# Substitutions in a nanobody against a HicB-like antitoxin

The target was a bacterial protein containing a HicB-like antitoxin domain.

Target sequence: MKTLNDYMKMSYRMEIVEDKDEGGYVVSYPDLPGCITCGKTIEDAVVNAVDAKKAWIEAALEEGIEIHEPDNLEDYLQMSSTFLHC

Starting nanobody, numbered sequentially along the chain: QVQLVESGGGMVQPGGSLRLSCAASGFSISNYYLSWVRRAPGKGPEWVSTIGGSSSYISYADSVKGRFTISRDNAKNTLYLQMNSLKPEDTALYYCTASTPFVGSPSGKIRFYWGQGTQVTVSS

Predicted structure:
């Protein structure tokens, strides 16, 4: 059985979307359904997202909800034809 | 004691409609991101929809867009999901979740809550 610390070490992808209507940034984790937060800046949103990941996993472990493990980066890149390298 | 309680599930024929409710107690849903997450038999959780604390953020999974409508009533401390044009693929245990937006949190700590789930079964 994996622990909170085990999941926190895994590389879950973040999706960041600018909220052009109200300003700021919304961050979610595709592999942690319902794990979402926001911030006024990208930096704030990402900091909040790390805390949100921890809270999501803690709640899921307490409730016995299955926690998906992320695909490794290599598998992800092979699945996406539109991925842009940085 | 924090609690999220879903209701409104049931059995319905394809093409039918259901309205799910999620009543929160022990905290105010104001300023929380609220989501519906479903779990089909033999599968892990799948995101359905999210509504933000500001009323402008609403998002849906592609598989439900145009058929499902998320809404909230902060005065009743309740989240809703109107599900129309239901398909057998929508059969699942539906959970509501609440996630604290960081903005305005006095503790600076993100909190996340799961409900217990309400069963939706779509079959002919």

All structures and binding effects described here were predicted by computer, and none was measured.

## Step 1: F112A

The binder's Phe112, in CDR3, rested against the target's Gly34, Ala55, Trp56 and Ala59. With alanine there, predicted affinity was far lower, and the starting design remained the running best. The variant could not be placed reliably on the target, probably because a methyl group cannot fill the nonpolar space the ring had occupied.

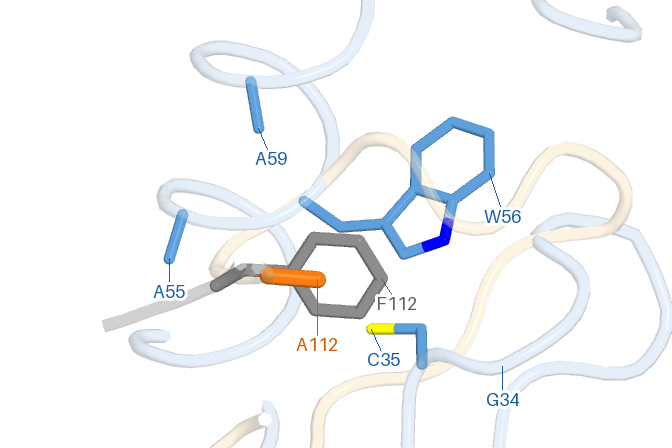
F112A laid onto the earlier pose, with the old side chain gray, the new one orange, and target residues including Gly34, Ala55, Trp56 and Ala59 blue. Here and below, any dashes link polar atoms that lie close in one sampled model; the description keeps to bonds found in a majority of the models.

## Step 2: R111I

Isoleucine replaced the binder's Arg111, a CDR3 residue that only grazed the target's Ala55. This substitution was expected to hurt greatly and was dropped. No dependable complex emerged. So slight a contact does not explain the loss, although a β-branched residue might have distorted the loop.

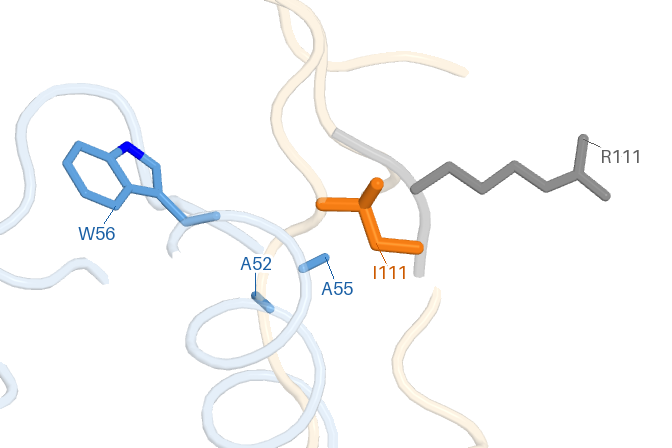
R111I overlaid on the earlier pose, near target residues Ala52, Ala55 and Trp56.

## Step 3: Y33F

In CDR1, the binder's Tyr33 lay against the target's strand residues Val26, Ile36 and Cys38. Changing it to phenylalanine lowered predicted affinity, so tyrosine stayed. The variant's binding position was uncertain. Since only the hydroxyl was removed, that group seemed to matter, though no hydrogen bond from it to the target had been seen.

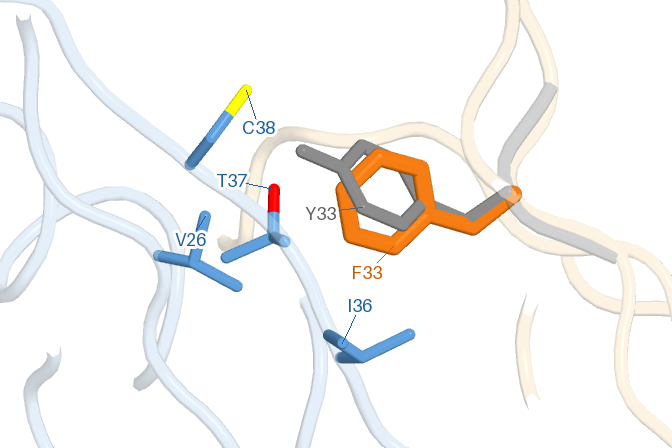
Y33F on the earlier pose, with target residues Val26, Ile36, Thr37 and Cys38.

## Step 4: T100S

The binder's Thr100, in CDR3, brushed the target's Thr37. With serine in its place, predicted affinity was far higher, and this variant became the running best. The backbone of Ser100 hydrogen-bonded to Thr37. The binder's Ser99 also gained packing against the target's Ile36, as did its Ile110 against the target's Asn48. Removing threonine's methyl branch may have let the loop settle more closely along the target strand.

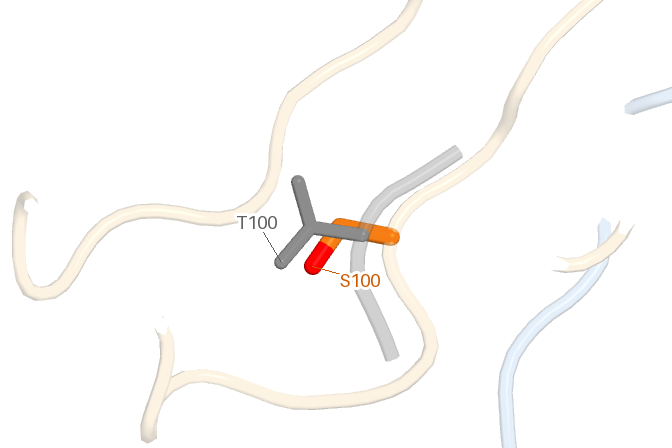
T100S in close-up, with no target residue near enough to be drawn.

## Step 5: Y33M

In the running best, the binder's Tyr33 touched the target's Ile36, Thr37 and Cys38. Methionine here was expected to hurt badly and was not kept. The model found no convincing arrangement of the two proteins. A flexible chain, although hydrophobic, was probably a poor replacement for a flat, rigid ring.

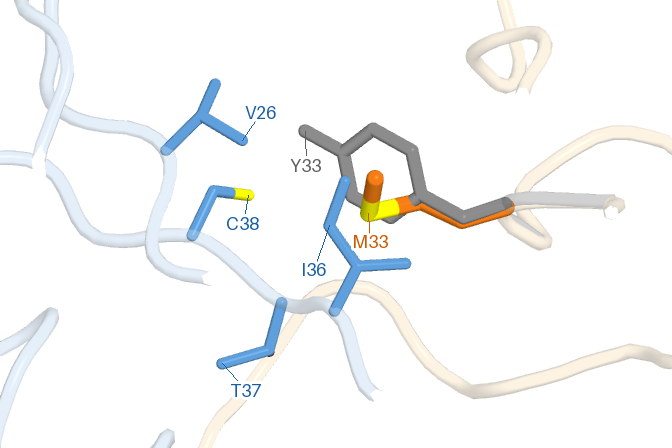
Y33M superimposed on the earlier pose, beside target residues Val26, Ile36, Thr37 and Cys38.

## Step 6: S35K

Lysine replaced the binder's Ser35, a CDR1 residue in marginal contact with the target's Gly34. Predicted affinity fell steeply, leaving the running best unchanged. No trustworthy placement was found. There may have been too little room for a long side chain, and too little water to solvate its charge.

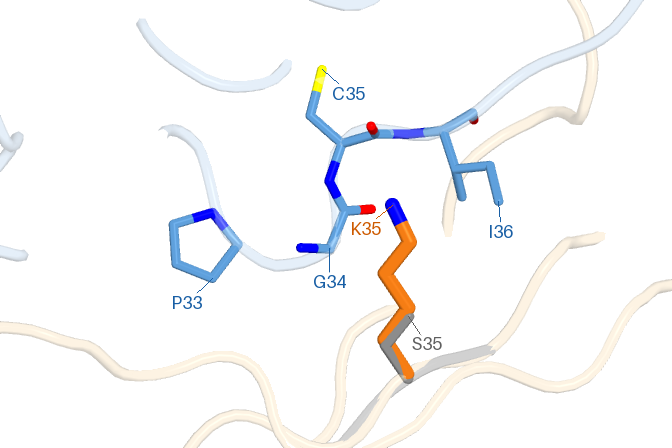
S35K on the earlier pose, with target residues Pro33, Gly34, Cys35 and Ile36.

## Step 7: F112I

The binder's Phe112, whose ring met the target's Gly34, Ala55, Trp56 and Ala59, became isoleucine. Predicted affinity was much lower, and phenylalanine was retained. Ile112 reached only Ala55 and Trp56. Elsewhere, the binder's Tyr33, Tyr95 and Trp114 lost packing against the target's Thr37, Ile65 and Ala59, respectively, while its Ser54 gained some against the target's Glu22. Hydrophobicity alone seemed insufficient here without the ring's reach and shape.

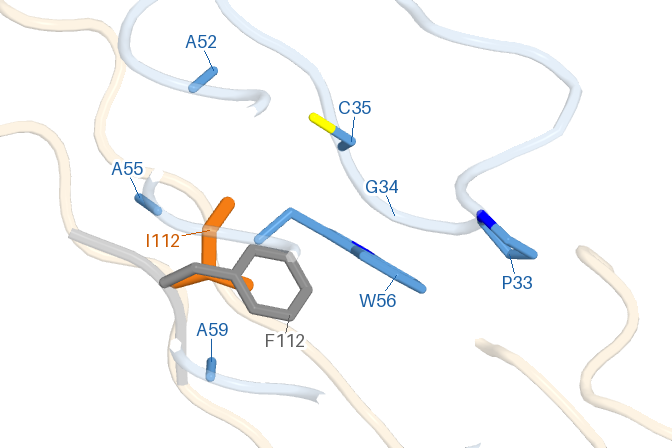
F112I among target residues including Gly34, Ala55, Trp56 and Ala59.

## Step 8: S54A

In CDR2, the binder's Ser54 hydrogen-bonded to the target's Glu22. An alanine substitution left predicted affinity about the same, and the running best stood. Ala54 made only glancing contact with Glu22. The bond was apparently worth little, as often happens when water can satisfy the same polar groups.

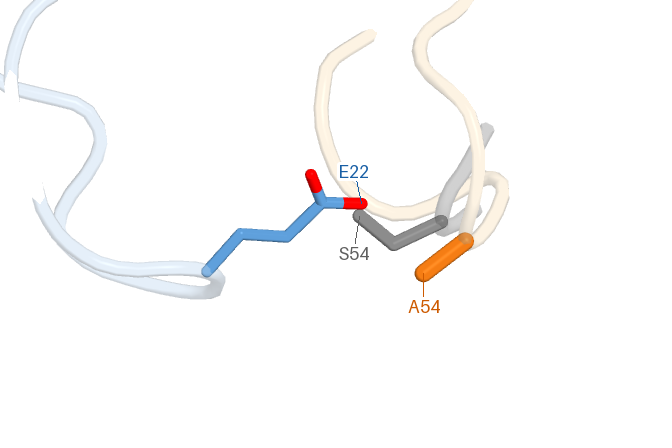
S54A beside the target's Glu22.

## Step 9: Y33L

Leucine took the place of the binder's Tyr33, which contacted the target's Ile36, Thr37 and Cys38. The variant had far lower predicted affinity and was set aside. Its bound geometry was unresolved. Leucine's shorter, forked side chain probably could not cover the strand as the ring had.

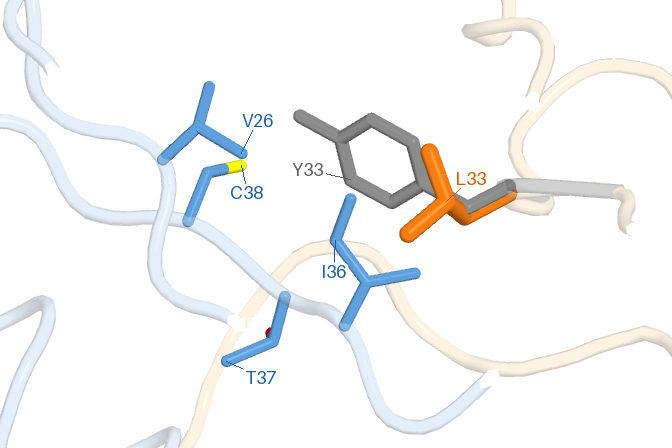
Y33L overlaid on the earlier pose, with target residues Val26, Ile36, Thr37 and Cys38.

## Step 10: Y33I

The binder's Tyr33, lying over the same target residues, was changed to isoleucine. This was expected to hurt severely, so the running best kept tyrosine. No reliable complex was predicted. Isoleucine carries its bulk near the backbone and presumably lacked the broad face this site favored.

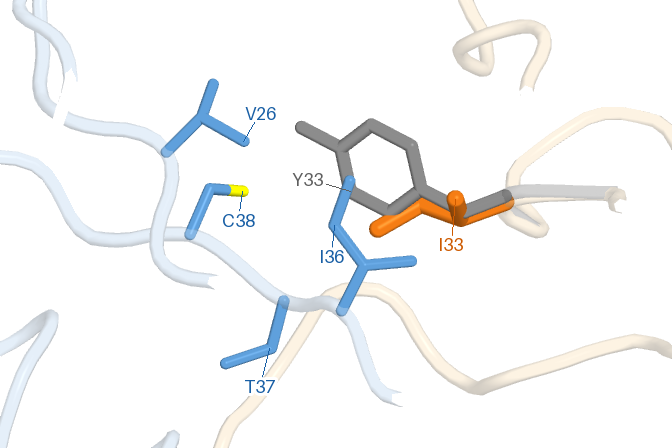
Y33I on the earlier pose, near target residues Val26, Ile36, Thr37 and Cys38.

## Step 11: Y33G

Glycine removed the side chain of the binder's Tyr33 from the target's Ile36, Thr37 and Cys38. Predicted affinity dropped sharply, and the substitution was discarded. Gly33 had no lasting contact with the target. The binder's Pro101 now leaned on Thr37 and Cys38, but its Pro45 and Trp114 lost packing against the target's His68 and Glu63, respectively. The nanobody may have shifted toward the gap at the expense of its framework contacts.

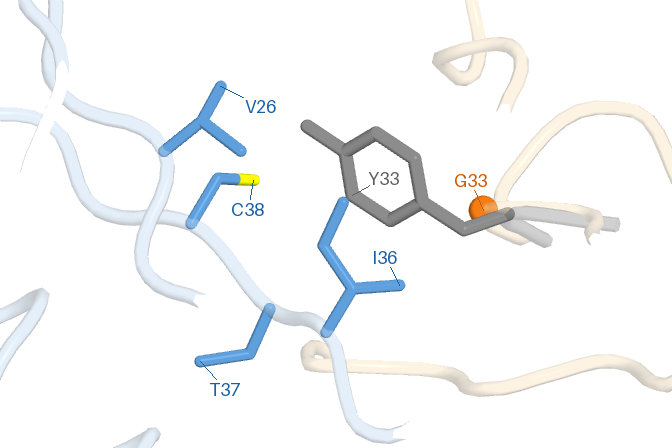
Y33G with target residues Val26, Ile36, Thr37 and Cys38.

## Step 12: S35D

The binder's Ser35, just within reach of the target's Gly34, became aspartate. Much lower predicted affinity followed, and serine stayed. The variant's placement was uncertain. Since both charges had fared poorly, the likely problem was added bulk or the burial of any charge.

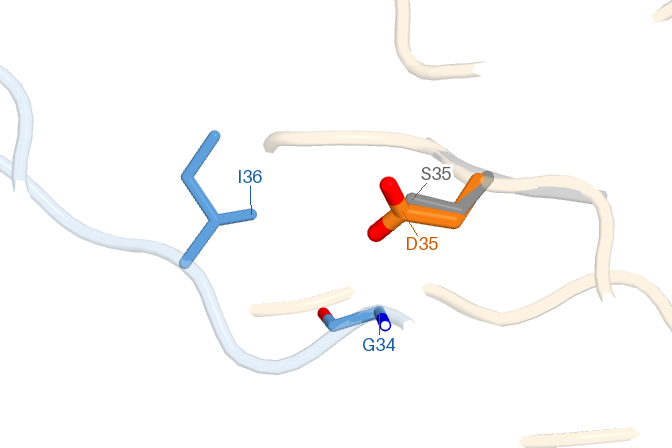
S35D laid onto the earlier pose, near target residues Gly34 and Ile36.

## Step 13: Y33N

Asparagine replaced the binder's Tyr33 opposite the target's Ile36, Thr37 and Cys38. It was expected to hurt greatly and was not carried forward. The model gave no clear binding mode. A small polar group apparently could not stand in for tyrosine on this largely nonpolar patch.

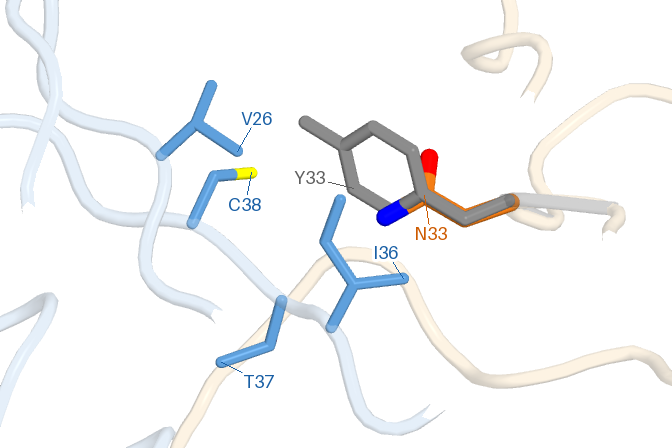
Y33N on the earlier pose, beside target residues Val26, Ile36, Thr37 and Cys38.

## Step 14: S99F

In CDR3, the binder's Ser99 sat against the target's Ile36 and hydrogen-bonded to its backbone. Phenylalanine made predicted affinity far lower, so serine was retained. No new contacts could be assigned with confidence. The ring had no hydroxyl to offer and probably crowded the strand.

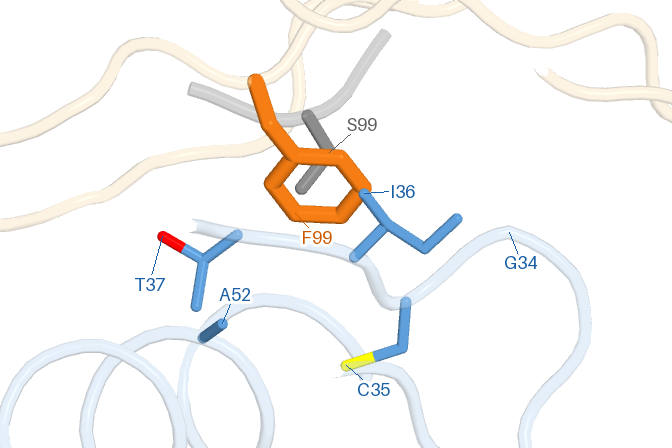
S99F among target residues Gly34, Cys35, Ile36, Thr37 and Ala52.

## Step 15: S99W

The binder's Ser99, bonded to the backbone of the target's Ile36, was next changed to tryptophan. This was expected to hurt heavily, and the running best held. No credible complex was obtained. Tryptophan can donate a hydrogen bond, but was likely too large for a space that suited serine.

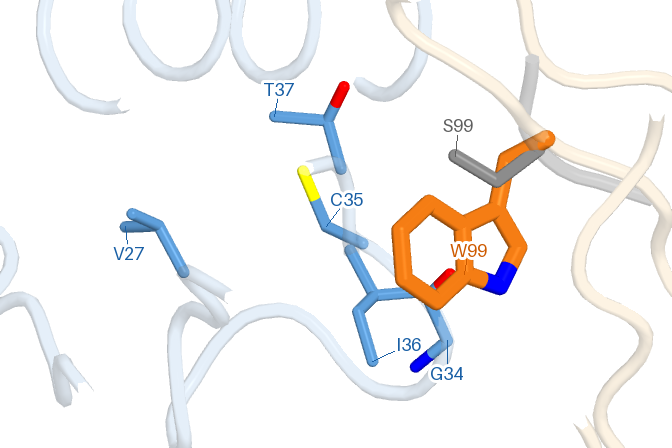
S99W overlaid on the earlier pose, with target residues including Gly34, Cys35, Ile36 and Thr37.

## Step 16: S56K

Lysine replaced the binder's Ser56, a CDR2 residue hydrogen-bonded to the target's Glu22. Predicted affinity hardly moved, and the substitution was not adopted. Lys56 rested against Glu22, but no salt bridge appeared. As at binder position 54, the details of contact with this loop glutamate seemed to matter little.

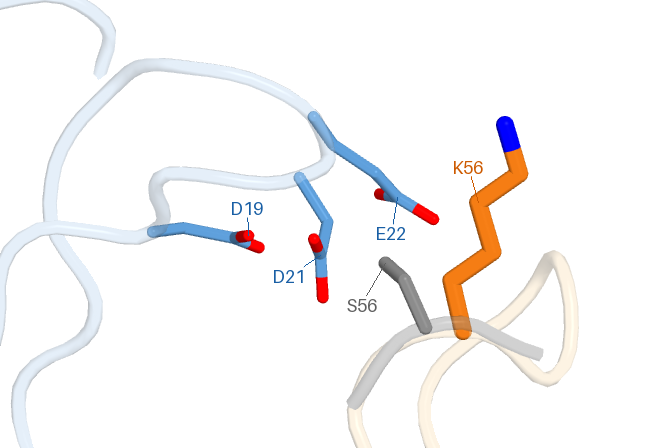
S56K near target residues Asp19, Asp21 and Glu22.

## Step 17: P101M

The binder's Pro101, in CDR3, used its backbone to hydrogen-bond with the target's Thr37 and with the backbone of its Cys38. Methionine here was expected to help, and it joined T100S in the running best. Met101 nestled against Cys38, while those hydrogen bonds were no longer seen and the binder's Ile110 lost its contact with the target's Asn48. A pliable, nonpolar side chain beside cysteine may have outweighed these losses, and removing proline may also have relaxed the loop.

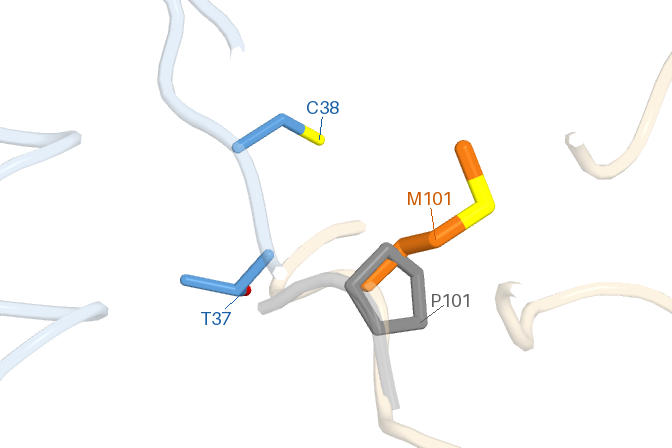
P101M beside target residues Thr37 and Cys38.

## Step 18: Y57V

In CDR2, the binder's Tyr57 covered the target's Val26 and Ile36. With valine, predicted affinity was far lower than for the running best, so tyrosine stayed. The variant could not be positioned reliably. Valine was probably too short to span these hydrophobic residues.

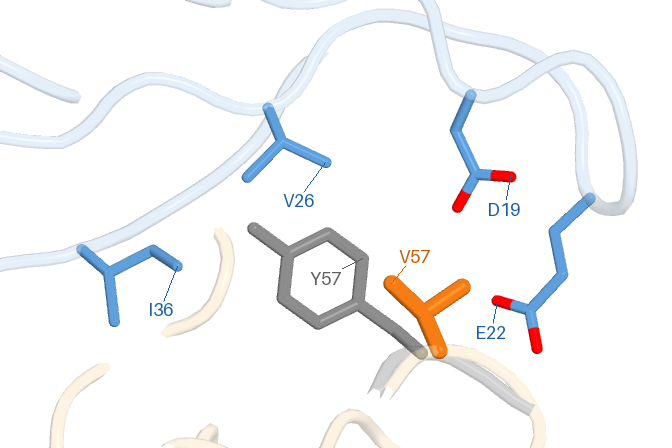
Y57V on the earlier pose, with target residues Asp19, Glu22, Val26 and Ile36.

## The best design and what the predictions favored

The best design overall carried T100S and P101M. Its interface was modelled with confidence, and its predicted affinity was far higher than that of the starting nanobody.

Final sequence: QVQLVESGGGMVQPGGSLRLSCAASGFSISNYYLSWVRRAPGKGPEWVSTIGGSSSYISYADSVKGRFTISRDNAKNTLYLQMNSLKPEDTALYYCTASSMFVGSPSGKIRFYWGQGTQVTVSS

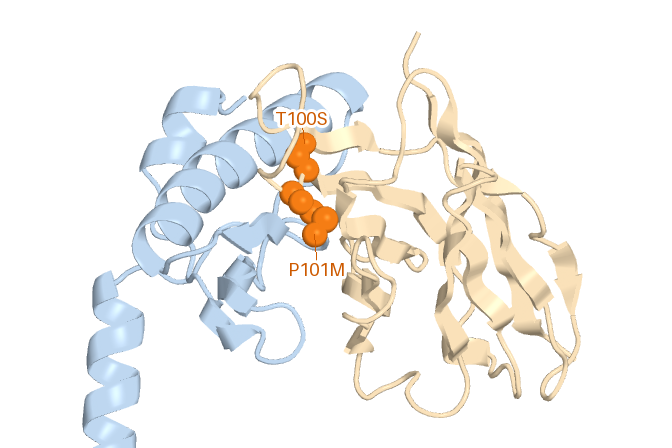
The whole final complex, with the target pale blue, the binder pale orange and the side chains that differ from the start as orange spheres.

The predictions favored aromatic side chains on two target surfaces. The binder's Tyr33 and Tyr57 covered the target's strands around Val26 and Ile36, while its Phe112 met the target's helix at Ala55 and Trp56. Every replacement tried at these positions was expected to hurt, even phenylalanine at 33.

Untested contacts extended the modelled interface. The binder's Phe102, Ile110 and Trp114 lined the helical surface, its Val37 and Trp47 met the target's Pro33, and its Thr50 touched the target's Ile36. Its Pro45 and Tyr95 reached the target loop from Ile65 to His68.

Along the target strand from Ile36 to Cys38, the predictions favored small, hydrogen-bonding serines at binder positions 99 and 100, followed by a flexible, nonpolar methionine at 101. They were largely indifferent to the substitutions at binder positions 54 and 56. They argued against giving up the aromatic rings, adding large side chains at 99, placing either charge at 35, or exchanging Arg111 for isoleucine.